User: The target is a HAD superfamily hydrolase from Porphyromonas.

Target sequence: MIKNLLFDLGGIFIRLTRDKSVAHFRSLGIHDADEMLDPYCQSGLFLDLELGRYDSVSFAEKLSEIYGRNISEEDVFRALLDFVREVQPYKFDFISEELPKNLRLFLISNTNDYVYKWANSPTFLPNGRPLDTYFEKVYASCKLGMCKPEIRLFEHIIKDAGIDPGETLFIDDGPENVRVARSLGFVTYCPENGEDWTSVLRKML

Starting minibinder: RESFLALYSFDVAAFDDDGDSAEEKYRNFAFGLFLFYLKFMKWMKENGGTKEEYDKFDAYVWEKYAEFERSL

Predicted starting complex, target first:
Amino acid sequence: MIKNLLFDLGGIFIRLTRDKSVAHFRSLGIHDADEMLDPYCQSGLFLDLELGRYDSVSFAEKLSEIYGRNISEEDVFRALLDFVREVQPYKFDFISEELPKNLRLFLISNTNDYVYKWANSPTFLPNGRPLDTYFEKVYASCKLGMCKPEIRLFEHIIKDAGIDPGETLFIDDGPENVRVARSLGFVTYCPENGEDWTSVLRKML
Amino acid sequence: RESFLALYSFDVAAFDDDGDSAEEKYRNFAFGLFLFYLKFMKWMKENGGTKEEYDKFDAYVWEKYAEFERSL
Repeated sequence: MIKNLLFDLGGIFIRLTRDKSVAHFRSLGIHDADEMLDPYCQSGLFLDLELGRYDSVSFAEKLSEIYGRNISEEDVFRALLDFVREVQPYKFDFISEELPKNLRLFLISNTNDYVYKWANSPTFLPNGRPLDTYFEKVYASCKLGMCKPEIRLFEHIIKDAGIDPGETLFIDDGPENVRVARSLGFVTYCPENGEDWTSVLRKML
Repeated sequence: RESFLALYSFDVAAFDDDGDSAEEKYRNFAFGLFLFYLKFMKWMKENGGTKEEYDKFDAYVWEKYAEFERSL
């Protein structure tokens, strides 16, 4: 019996794309952005950002230093938000209004200080609700210094949330994240980026 | 002093591009609002903004969402 849901953010509540964001970073003078903004495995400075080694101010400063440009915090906000093709508010409505009330809901996200600030602003969803209010706890990579698919991140969540993987549905559009979670005993579901999974969950739960 | 909304406004019509899907329109609108919100929060810090000013901005955001949804 499933007692807990562990959701990804990107691909699950937000339809992602990278081409517009890569083009935007290139226009700022970050010519190798394509190499770092891999949809499955970020690297270099963008991995450092996901690990919380920079906040939104210090990352813009670091980019300016490395690329010899005046790259502002706002420039980076604009470029990173281009990674988001669509926000899907009906999915947040679904988890707050339609799921059995006894389910414990968690989020696990490879994310950064820019996206995290946006998702917790009153402008993210039309109802003004911050991301964190939908979940018992949000496990953000930039807050923890750990990213999916690292086993230690999943082990941290099991311990911190006090959940049994065998009673927990992990929902993530990344096949490698799903493979690692399954190896740890999680029940898994791997929808496509942006797919409407609400009908599947109605049948499962 | 001039309030934030006396100095700045948000144009919903800028996000009604007939070449965009409904999802793309929503995305671009939501981003525009977020950047407007960041500008507002900077103004609040620099000008000693009040809770009343924040509440007015919040209501403005809700009105802009309603306006955007009617334009779809």

Advisor: All structures and binding effects discussed here are computed predictions, not measurements.

User: What does Glu23Trp do in the binder's first helix?

Advisor: Predicted binding is about the same. Glu23 lies against the target's like-charged Glu86. Tryptophan removes that pairing, contacts target Arg85 through Val87 and hydrogen-bonds to the Arg85 backbone. Binder Phe34 and Leu35 lose some packing, which may offset the gain. The starting design remains the template, the best so far on which each candidate is built.

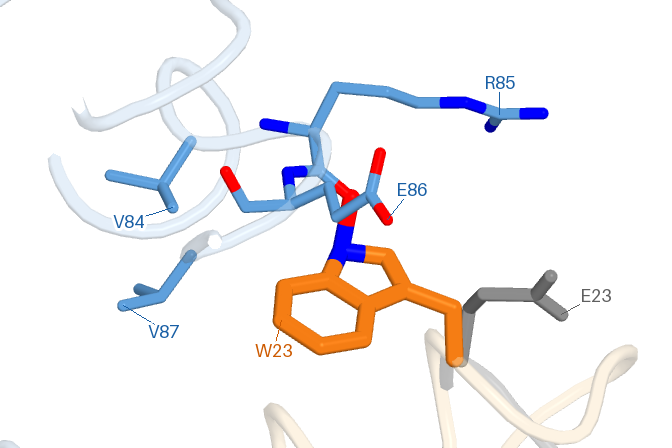
Glu23Trp beside target Arg85, Glu86 and Val87, with the old binder overlaid on the new pose, the old side chain gray, the new orange and target residues blue. The close-ups each come from a single predicted structure, whose polar contacts are dashed; only those that persist from model to model count as bonds in the text.

User: And Glu23Phe?

Advisor: The calculation is again indifferent. Phenylalanine rests against target Glu86 without the negative charge, suggesting that the repulsion costs little. Glu23 stays.

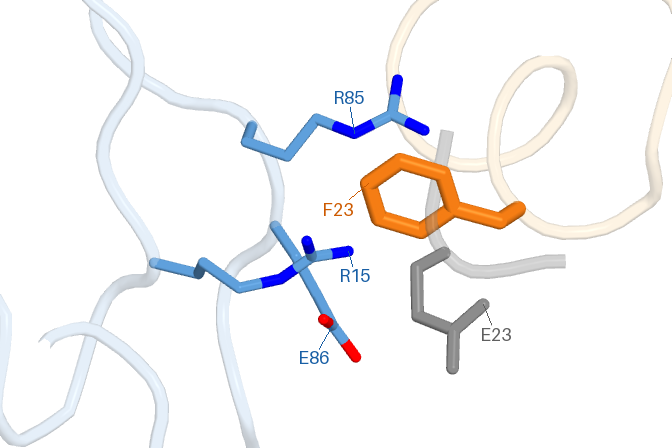
Glu23Phe near target Arg15, Arg85 and Glu86.

User: What about Trp62Arg, in the second helix?

Advisor: Predicted binding is far stronger. Tryptophan leans on Asn127 in a target loop, whereas arginine hydrogen-bonds to that loop's backbone at Pro122 and Pro126. A long, flexible donor plausibly suits these carbonyl oxygens. This candidate becomes the template.

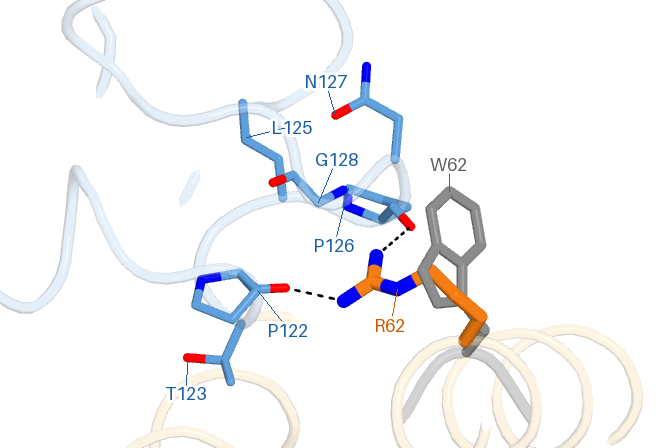
Trp62Arg alongside target Pro122, Pro126 and Asn127.

User: How does Phe34Leu fare in the first helix?

Advisor: It is strongly disfavored by the calculation. Phe34 touches target Phe77, Leu81, Lys117, Trp118 and Ser121, spanning two helices, while leucine reaches only Phe77 and Trp118. The smaller side chain probably underfills this aromatic patch. Binder Glu24 also loses its salt bridge to target Arg85, although Glu23 gains one. Phe34 stays.

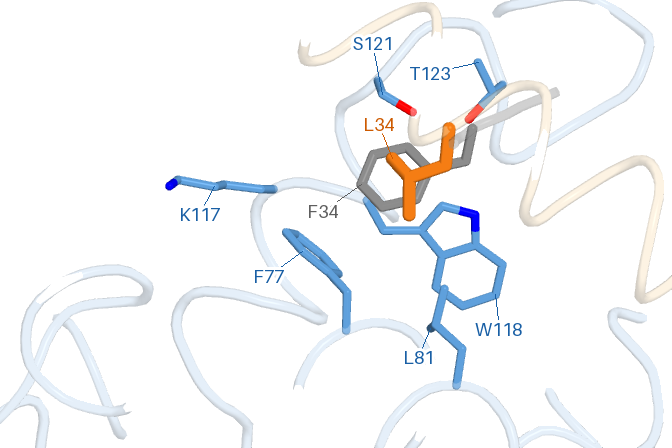
Phe34Leu among target Phe77, Leu81, Lys117, Trp118 and Ser121.

User: What happens with Ala30Leu, a helical turn earlier?

Advisor: This swap is predicted to improve binding. Alanine only grazes target Trp118, Thr123 and Phe124, while leucine settles against Trp118, probably filling spare hydrophobic space. Elsewhere, binder Tyr26 gains a hydrogen bond to the target's Val87 backbone, and binder Glu23 replaces Glu24 as the partner of target Arg85. Leu30 joins the template.

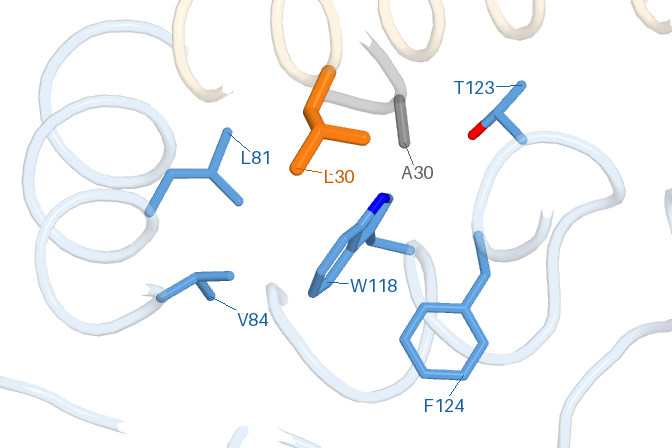
Ala30Leu facing target Trp118, Thr123 and Phe124.

User: And Tyr65Leu, in the second helix?

Advisor: Predicted binding is much weaker. Tyr65 hydrogen-bonds to the target backbone at Thr123 and Phe124 and lies against Thr123, Leu125 and Pro126. Leucine keeps only the Pro126 contact, and binder Tyr26 and Asn28 lose hydrogen bonds too. The penalty may therefore involve changes beyond this loop. The template keeps Tyr65.

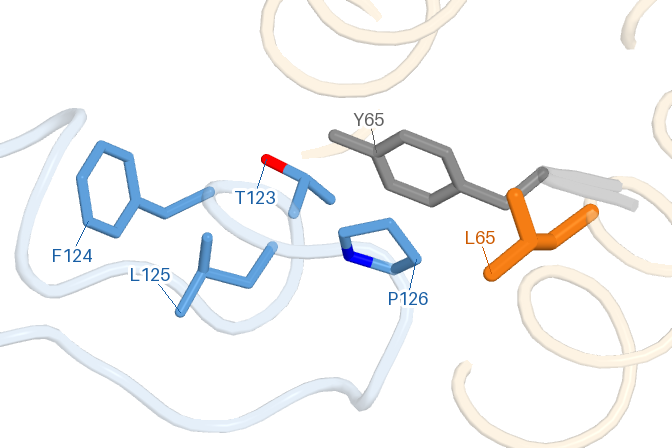
Tyr65Leu beside target Thr123 through Pro126.

User: What does Phe34Tyr/Asp58Val do?

Advisor: The pair is favored by the calculation. Tyr34 preserves the ring's contacts with target Phe77, Lys117, Trp118 and Ser121. In the second helix, Asp58 scarcely reaches target Pro122 and Gly128, whereas valine sits against Pro122, plausibly a better match for its nonpolar ring. Binder Val61 gains contact with target Thr123, although Arg62 loses its hydrogen bonds to the loop backbone. Neither swap can be credited alone, and both enter the template.

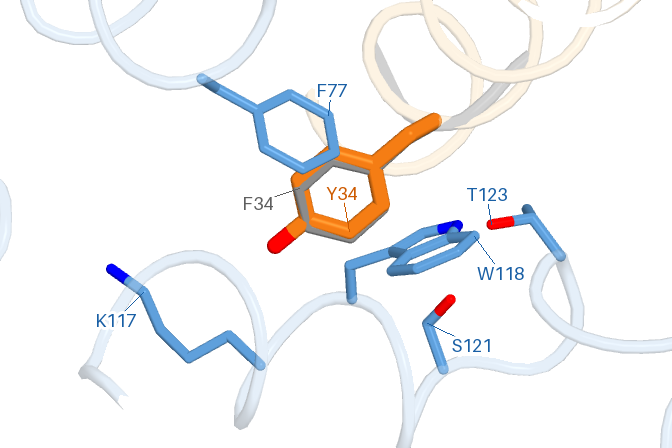
Phe34Tyr among target Phe77, Lys117, Trp118 and Ser121.

User: How about Asn28Leu, in the first helix?

Advisor: Predicted binding hardly changes. Asn28 hydrogen-bonds to target Arg78, which leucine merely brushes. Either that bond matters little or new packing by binder Val58 and Tyr65 compensates. Asn28 stays.

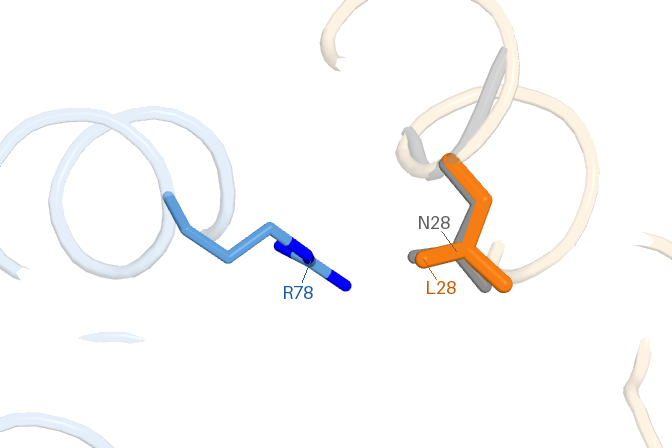
Asn28Leu next to target Arg78.

User: What comes of Tyr65Asn?

Advisor: It is neutral in the calculation. Asparagine retains contact with target Pro126 but gives up Leu125 and the hydrogen bond to the Phe124 backbone. Leucine also touches only Pro126, so the local contacts do not explain their different outcomes. Polarity may matter, but the templates also differ. Tyr65 stays.

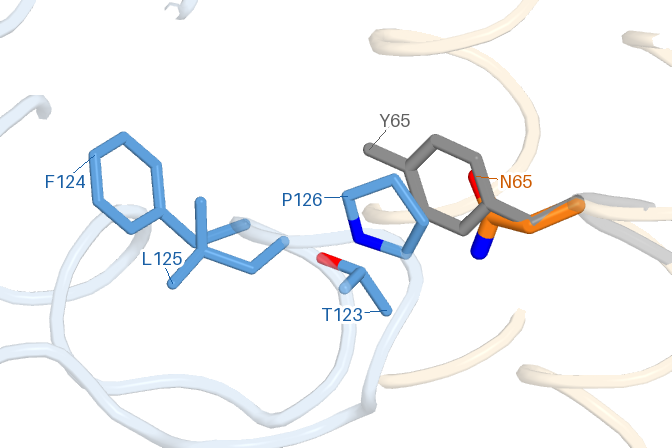
Tyr65Asn beside target Thr123 through Pro126.

User: And Tyr37Trp, in the first helix?

Advisor: Binding is predicted to stay about level. Both side chains cover target Ser121, Pro122 and Thr123, so the larger ring system seems to add little. The template is unchanged.

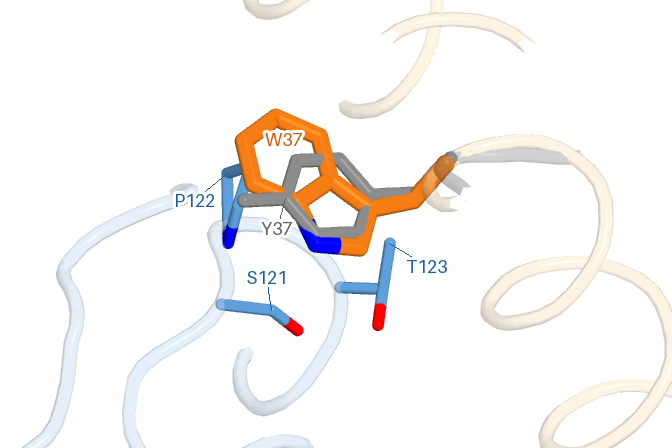
Tyr37Trp against target Ser121, Pro122 and Thr123.

User: What about Glu23Asp/Tyr26Gln?

Advisor: This candidate is neither favored nor disfavored by the calculation. The shorter Asp23 maintains the salt bridge to Arg85 on the target's strand. Gln26 only skims that strand and loses tyrosine's hydrogen bond to the Val87 backbone, which appears dispensable in this combination. Neither swap is kept.

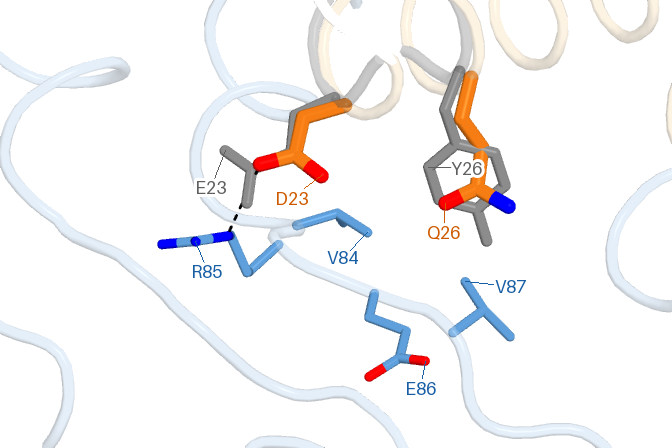
Glu23Asp/Tyr26Gln along target Val84 through Val87.

User: How does Tyr37Val fare?

Advisor: It is predicted to impair binding severely. Valine still meets target Pro122 and Thr123 but no longer reaches Ser121. Binder Leu30 and Val61 also lose their packing against target Trp118 and Thr123, respectively, and Tyr65 loses its hydrogen bond. Since tryptophan is tolerated, a large ring here may help seat the surrounding interface. Tyr37 stays.

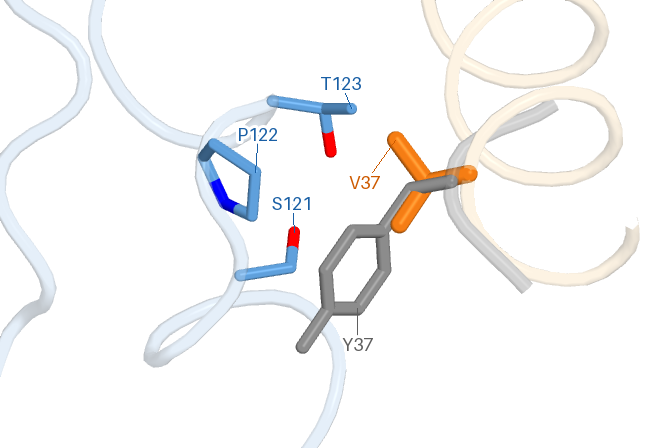
Tyr37Val near target Ser121, Pro122 and Thr123.

User: What does Tyr65His do?

Advisor: Predicted binding is essentially unchanged. Histidine keeps a ring against target Leu125 and Pro126, and the backbone hydrogen bond moves from Phe124 to Thr123. That looks like an even exchange, and the template retains tyrosine.

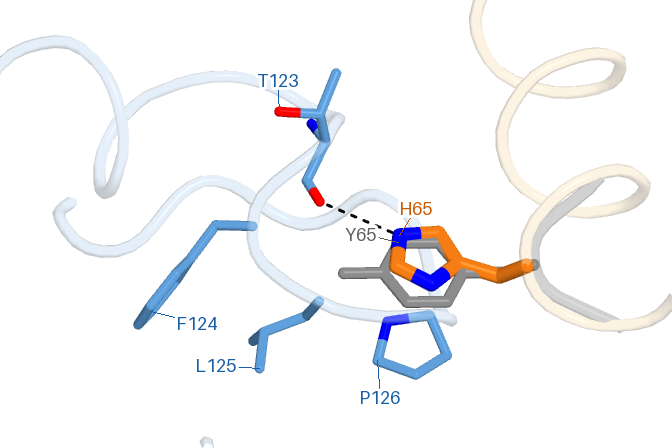
Tyr65His beside target Thr123 through Pro126.

User: And Leu33Pro/Arg62Ala?

Advisor: The calculation heavily disfavors this candidate. Pro33 touches target Thr123 as leucine does, but proline lacks a backbone amide hydrogen and may distort the first helix. Ala62 gives up arginine's contact with target Asn127 and hardly reaches Pro126. Either swap or both could be responsible, and neither is carried forward.

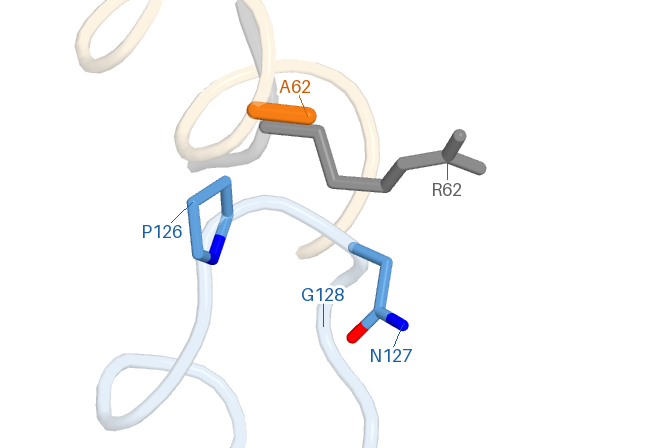
Arg62Ala near target Pro126, Asn127 and Gly128.

User: What happens with Phe31Tyr/Tyr65Trp?

Advisor: There is little difference in predicted binding. In the first helix, Tyr31 covers target Glu74, Phe77, Arg78 and Leu81 just as phenylalanine does. Trp65 stays against target Leu125 and Pro126, bonding to the backbone of Thr123 instead of Phe124. The new rings appear to do the same work as the old, and the template stands.

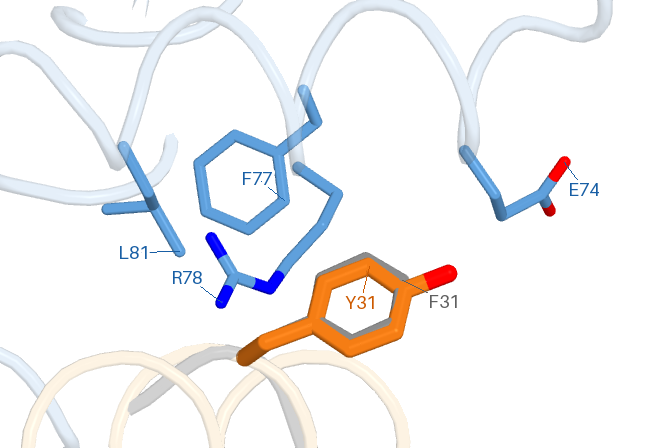
Phe31Tyr against target Glu74, Phe77, Arg78 and Leu81.

User: Which candidate ranks best overall?

Advisor: The one carrying Ala30Leu/Phe34Tyr/Asp58Val/Trp62Arg, whose predicted binding is far stronger than the starting design's and whose interface is modelled with confidence.

Its sequence: RESFLALYSFDVAAFDDDGDSAEEKYRNFLFGLYLFYLKFMKWMKENGGTKEEYDKFVAYVREKYAEFERSL

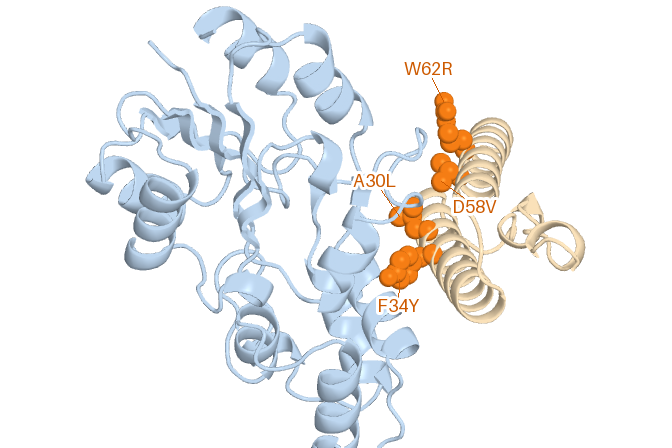
The whole final complex, with the target pale blue, the binder pale orange and side chains that differ from the start as orange spheres.

User: What does this target want from a binder?

Advisor: The predictions favor substantial hydrophobic side chains over target Phe77, Leu81 and Trp118: leucine at binder position 30 and an aromatic ring at 34, with phenylalanine or tyrosine serving equally at 31.

Along the target loop from Ser121 to Gly128, they favor a large aromatic at binder position 37 and arginine over tryptophan at 62, though arginine's hydrogen bonds to the backbone do not persist in the best candidate. Valine at 58 is supported only together with Tyr34. Position 65 accepts tyrosine, histidine, asparagine and, alongside Tyr31, tryptophan, all capable of hydrogen bonding. The swaps at binder positions 23, 26 and 28 make little predicted difference.

The calculations argue against shrinking the rings to Leu34 or Val37, against Leu65 in the template where it appears, and against combining a helical proline at 33 with alanine at 62.